# Reviewing a minibinder against type-4 uracil-DNA glycosylase

An alanine on a lysine-rich helix marks this site on type-4 uracil-DNA glycosylase, its small side chain leaving room for the β-sheet of a 64-residue minibinder. All structures and outcomes here come from computation, and none from measurement.

Target sequence: MEENKKNKLNKLSKAIEACTNCSLCQNKIKSVVSRGSINAKIMLIGEAPGELENQVGQPFVGKSGQQLNKLLSKAGFNPEQDIYFCNVIKCRPVKNNKDRKPYKQEIEACIKFLNAQIEIIAPKIIILCGNTAKNIFRINKPMKTVHGTCINNGNIRLFPVYHPRASITDEVKLNDFKKIKNSEVNDEKATI

Starting binder: EVYIEVDFFKISESKSLVLFFVYDENGKLLNYKDFIVPNEDVHQDGDDIVLSKSALDWIKKQVQ

Co-folded model of the target and the binder:
């Protein structure tokens, strides 16, 4: 029921805003919880908020997020209606005033919120954007060998993809999203 | 005088995330804690949420 899901996500957002489970909470300007549709069957998981995301309070709103939206649109998605966007961690990891990869202990302290988002949204497809998201699902093969492929995890289909800022052509990234779009069209015919 | 809101979400086949919010009488958040507990340590009983002993002990500390 949409109202129950919305209420759960609002409570989870309050928890993320209040959280001090790791030192990254000191970097928090605005909570970076999610963007897009809570009713989407597709969830896209990135790594962490960047500087602009931290200021705006939404994931994937900077230049990389704009490129991601363009690629998704070219592949046939309506991103704001078709996708629920979030990150592995909710606070910006910083070193010497620059973005960095999150540490293992920061991920461990924060992952419970992502797991709650997955439970509440109940997606059929998860797009794992970048290595941090891929590794959370214990996909041990390199991104170069698994990008754009379908990996089953119970009732959920996982699709690893390169991060928008990866040193890979937009053609490769676009083709991966086209594969995911084609998989959505054939959901009823999938043998899982 | 404080008001306590408790919520929980399943996060896997075996674990739940339990949230505790402590508010003053004006609705201002005073404190927040969360726990990961086995699914069997938390459930809904009508309007009530039944919690493990460790979660109850945390609540008791907040209302002192």

That alanine is Ala15. The target's site also includes Lys11, Lys14 and Ala18 on the same helix, a loop from Cys19 to Asn21, and a second helical stretch from Lys112 to Ile120.

## 1. Y3K and S52T

Neither binder Tyr3, on the first strand, nor Ser52, in a loop, touches the target steadily. Set against the starting design, the variant is a stronger predicted binder, and both substitutions are carried forward. The new residues make no steady contact either, so the contacts do not explain the gain.

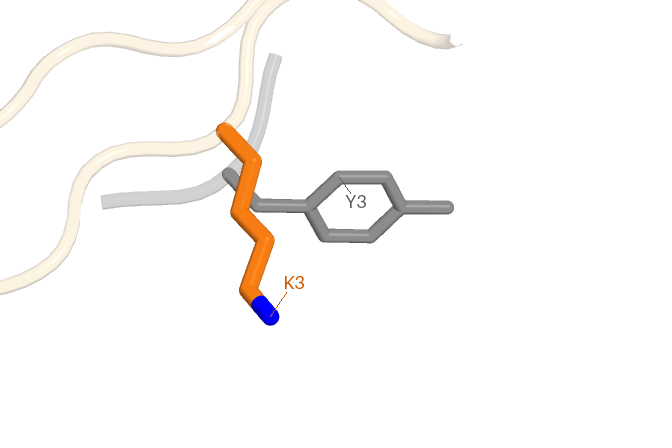
Y3K, with the old side chain gray and the new one orange; target residues, blue in close-ups, are too distant to be drawn. Here and below, any dashes link polar atoms that lie close in one sampled model; the text goes by what most predictions agree on, which may be fewer bonds.

## 2. Y32L

Binder Tyr32, on the third strand, lies across target Ala15, Ala18 and Cys19. With leucine there, the complex is predicted to be far less stable. Leu32 meets target Lys14 and Ala15 instead, and binder Phe21 loses Ala15. Leucine probably cannot cover the patch as the ring does, and a new salt bridge from binder Asp7 to target Lys8 does not compensate.

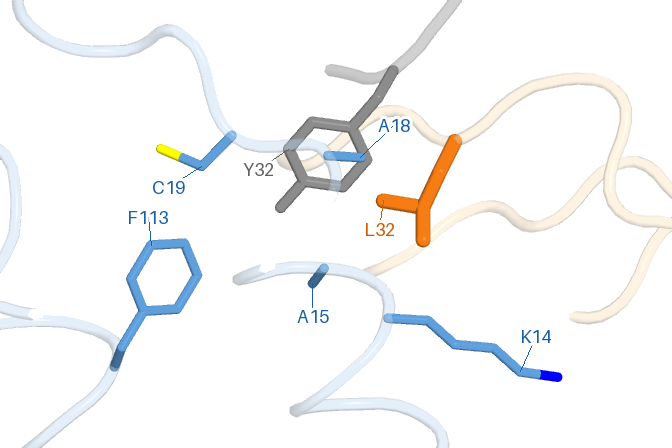
Y32L beside target Lys14, Ala15, Ala18, Cys19 and Phe113.

## 3. Y32E

Glutamate now replaces the same ring over target Ala15, Ala18 and Cys19. Once it is introduced, the design becomes a far weaker predicted binder. The variant cannot be placed reliably on the target, but putting a charge against this nonpolar patch is plausibly costly.

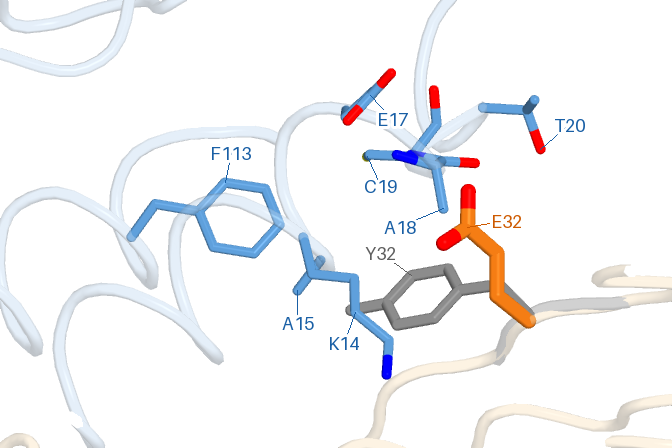
Y32E laid onto the earlier design's pose, near target Ala15, Ala18 and Cys19.

## 4. L17D

Binder Leu17, on the second strand, rests against target Lys112 and Phe113. The computed effect of aspartate is strongly unfavorable for binding. Asp17 only grazes Lys112 and loses Phe113, suggesting that this spot wants nonpolar contact with the lysine's carbon chain and the aromatic ring more than an opposite charge.

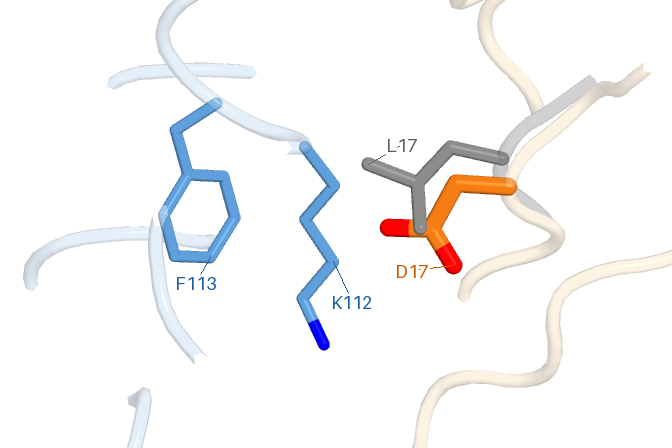
L17D beside target Lys112 and Phe113.

## 5. L19V

Binder Leu19, also on the second strand, sits on target Ala15. The variant is predicted to enhance affinity and becomes the best design so far.

Val19 keeps that contact, while binder Phe21 and Leu29 gain target Ala18 and binder Ile11 gains target Lys112. In exchange, binder Glu5 and Phe21 lose target Lys11, and binder Phe9 loses target Ile120. The smaller valine, well suited to strands, may let the sheet settle into a better fit.

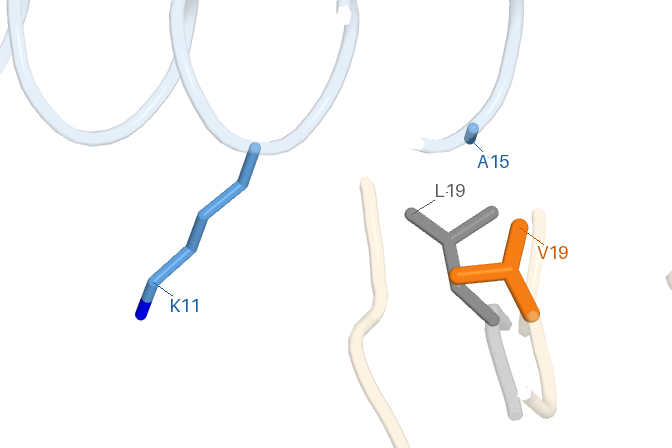
L19V beside target Lys11 and Ala15.

## 6. K10D and D34E

Binder Lys10, on the first strand, leans on target Glu119. Binder Asp34, on the third, hydrogen-bonds to target Asn21 and forms a salt bridge with Lys112. Predicted binding is weakened relative to the best design so far.

Glu34 preserves those interactions, but Asp10 makes only faint contact and binder Ile36 loses target Lys112. Repulsion from Glu119 or crowding by the longer glutamate could be responsible; the pair does not separate them.

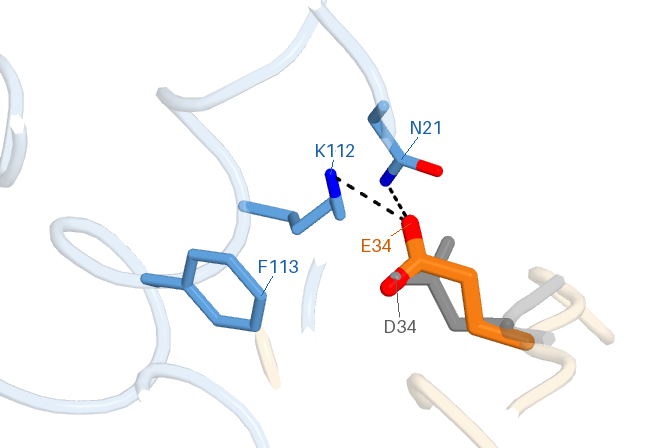
D34E beside target Asn21, Lys112 and Phe113.

## 7. Y32N

Asparagine replaces binder Tyr32, which covers target Ala15, Ala18 and Cys19. Set against the best design so far, the variant is a weaker predicted binder. Asn32 retains only Ala18, and binder Asp34 loses its packing against target Lys112. Reduced coverage of the patch is again the likely cost.

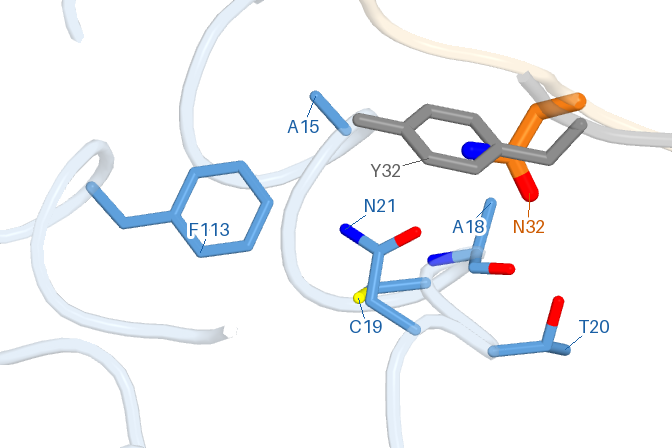
Y32N near target Ala15, Ala18, Cys19 and Asn21.

## 8. V19A

Binder Val19 contacts target Ala15. With alanine in its place, the complex is expected to be about as stable as before, and valine stays. Ala19 scarcely reaches Ala15, which suggests that valine's advantage over leucine owes more to reduced bulk than to its own contact.

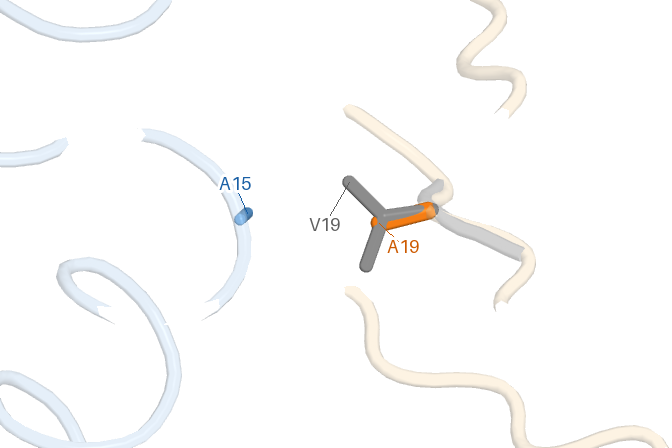
V19A beside target Ala15.

## 9. F9L and I11R

Binder Phe9, on the first strand, meets target Lys11 and Leu12, while binder Ile11, in the following loop, meets target Lys112, Asn115 and Ala116. Once both substitutions are introduced, predicted binding becomes far weaker. No dependable arrangement of the complex emerges. Nonpolar packing against both helices may suffer, but neither substitution can be blamed alone.

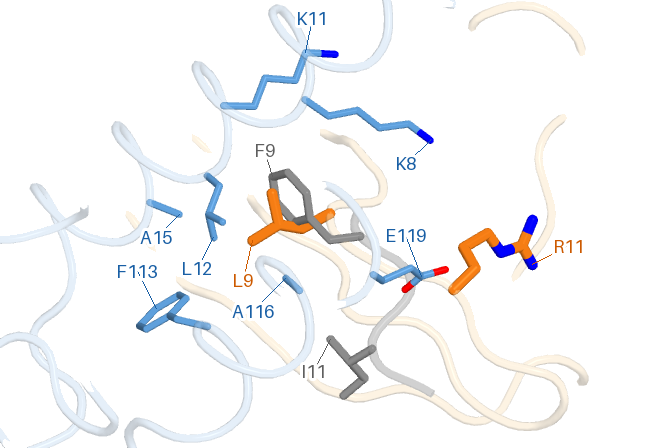
F9L and I11R near target Lys11, Leu12, Ala116 and Glu119.

## 10. E5Y and L17V

Binder Glu5, on the first strand, forms a salt bridge with target Lys14, and binder Leu17 touches target Lys112 and Phe113. The modelled effect on binding is about neutral, and the pair is not kept.

Tyr5 only brushes target Lys11, and Val17 holds Lys112 alone. Binder Asp7 loses target Lys11, and binder Val19 loses target Ala15. Valine perhaps preserves enough nonpolar contact, where aspartate does not.

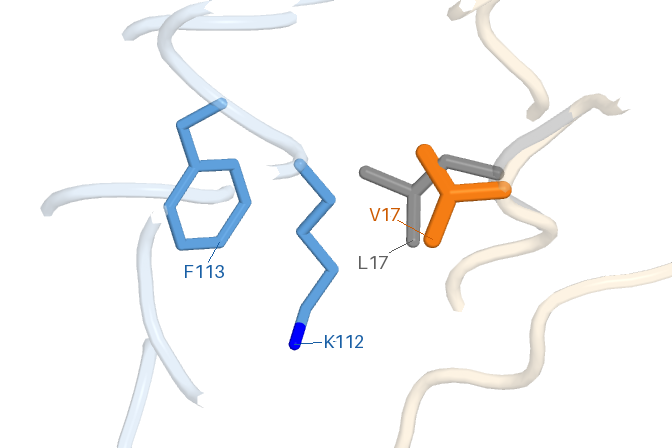
L17V beside target Lys112 and Phe113.

## 11. K10T

Binder Lys10 lies against target Glu119. The threonine variant is predicted to roughly preserve affinity, and lysine stays. Thr10 touches the same glutamate, so a positive charge appears unnecessary here.

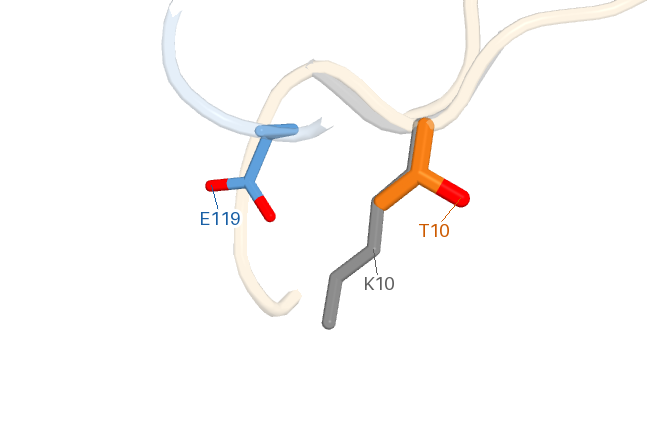
K10T beside target Glu119.

## 12. K10R and N31R

Arginines replace binder Lys10, which contacts target Glu119, and binder Asn31, a third-strand residue with no steady contact. Predicted binding is essentially unchanged relative to the best design so far, and neither is kept. Arg10 skims target Asn115, Ala116 and Glu119, while Arg31 finds no lasting partner, so the arginines seem to add little.

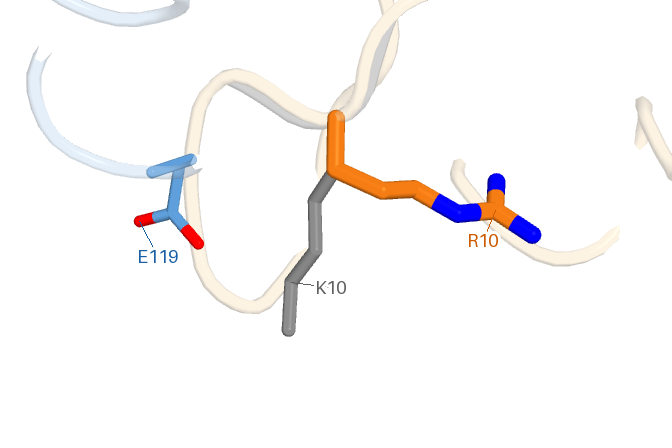
K10R beside target Glu119.

## 13. E5M and D7L

On the binder's first strand, Glu5 and Asp7 form salt bridges with target Lys14 and Lys11, respectively. Set against the best design so far, the variant is a far weaker predicted binder.

Met5 has no steady contact, and Leu7 touches Lys11 without pairing with its charge. Binder Tyr23 loses its hydrogen bond to target Lys14, and binder Ile36 loses target Lys112. Removing both acids opposite a lysine-rich helix may be the cost. Broken salt bridges alone cannot explain it, since variant 10 tolerates losing both.

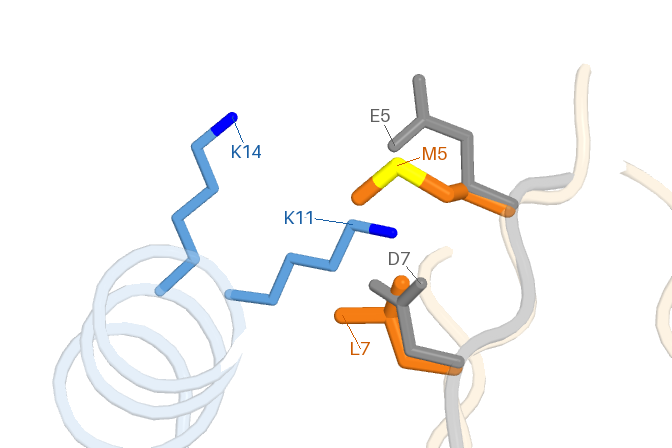
D7L and E5M beside target Lys11 and Lys14.

## 14. S12A and Y32L

Binder Ser12, in a loop, just reaches target Glu119, and binder Tyr32 spans target Ala15, Ala18 and Cys19. With both substitutions, the complex is expected to be far less stable. Ala12 behaves like the serine, but Leu32 misses Cys19, and binder Phe21 and Leu29 lose Ala18. Leucine is the likely cause, given its large penalty alone in variant 2.

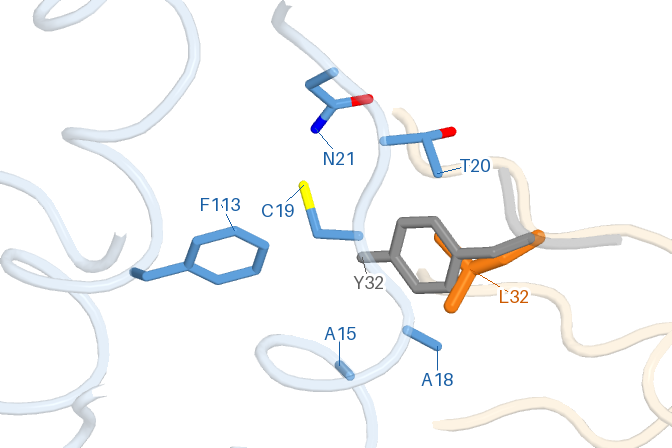
Y32L near target Ala15, Ala18, Cys19 and Phe113.

## 15. E5D

Aspartate shortens binder Glu5, the salt-bridge partner of target Lys14. Once it is introduced, predicted binding is neither appreciably tighter nor weaker, and glutamate stays. Asp5 makes no lasting contact, suggesting that this bridge is dispensable.

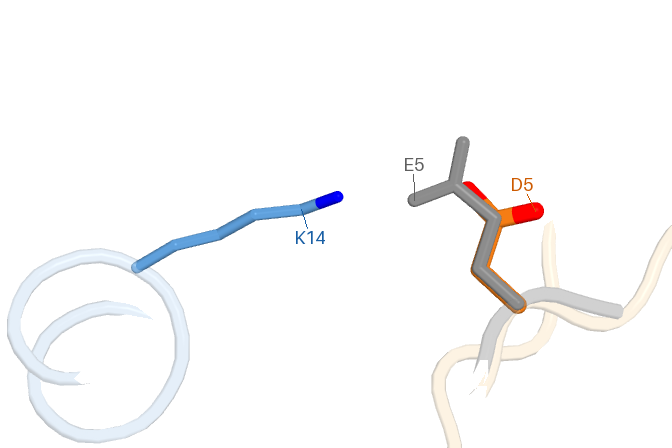
E5D beside target Lys14.

## 16. E5R

Arginine reverses the charge of binder Glu5, which pairs with target Lys14. The computed effect on binding is about neutral, and the substitution is not kept. Arg5 has no steady partner, and binder Tyr23 loses its hydrogen bond to Lys14. Polar contacts with this lysine apparently contribute little.

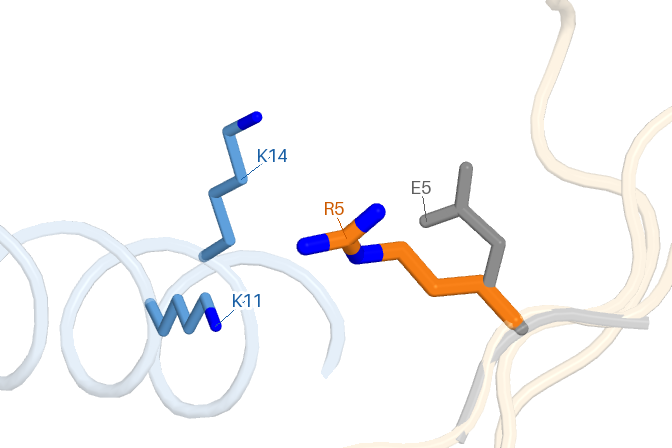
E5R beside target Lys11 and Lys14.

## What this target wants

The best design overall is variant 5, carrying Y3K, L19V and S52T. It is predicted to bind far better than the starting design, with a confidently modelled interface.

Final binder: EVKIEVDFFKISESKSLVVFFVYDENGKLLNYKDFIVPNEDVHQDGDDIVLTKSALDWIKKQVQ

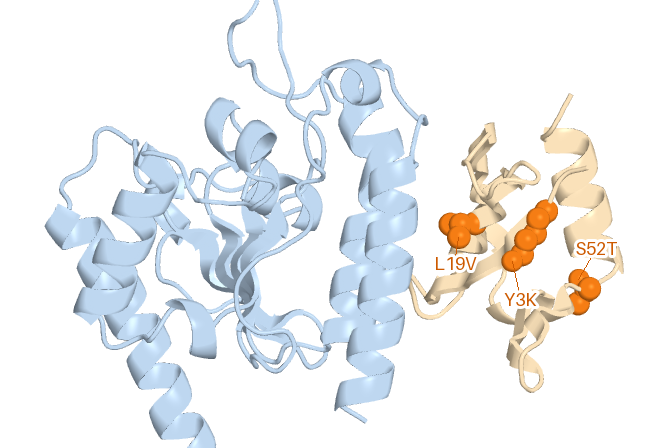
The final complex, with the target pale blue, the binder pale orange and side chains that differ from the start as orange spheres.

The predictions favor broad coverage of target Ala15, Ala18 and Cys19. Binder Tyr32 supplies it, helped at the alanines by Phe21 and Leu29, and outperforms leucine, asparagine and glutamate. Binder position 19 does best with a small side chain, valine or alanine, and position 17 with a nonpolar one against target Lys112.

They also favor keeping binder Phe9 and Ile11, and an acid at position 7, although that evidence comes from paired substitutions. Binder Asp34 links target Asn21 and Lys112 but is never changed alone. Binder position 5 accepts either charge, and position 10 accepts lysine, threonine or arginine.

On the binder, the predictions argue against shrinking Tyr32, placing an acid at 17 or 32, making both 5 and 7 nonpolar, and combining F9L with I11R or K10D with D34E.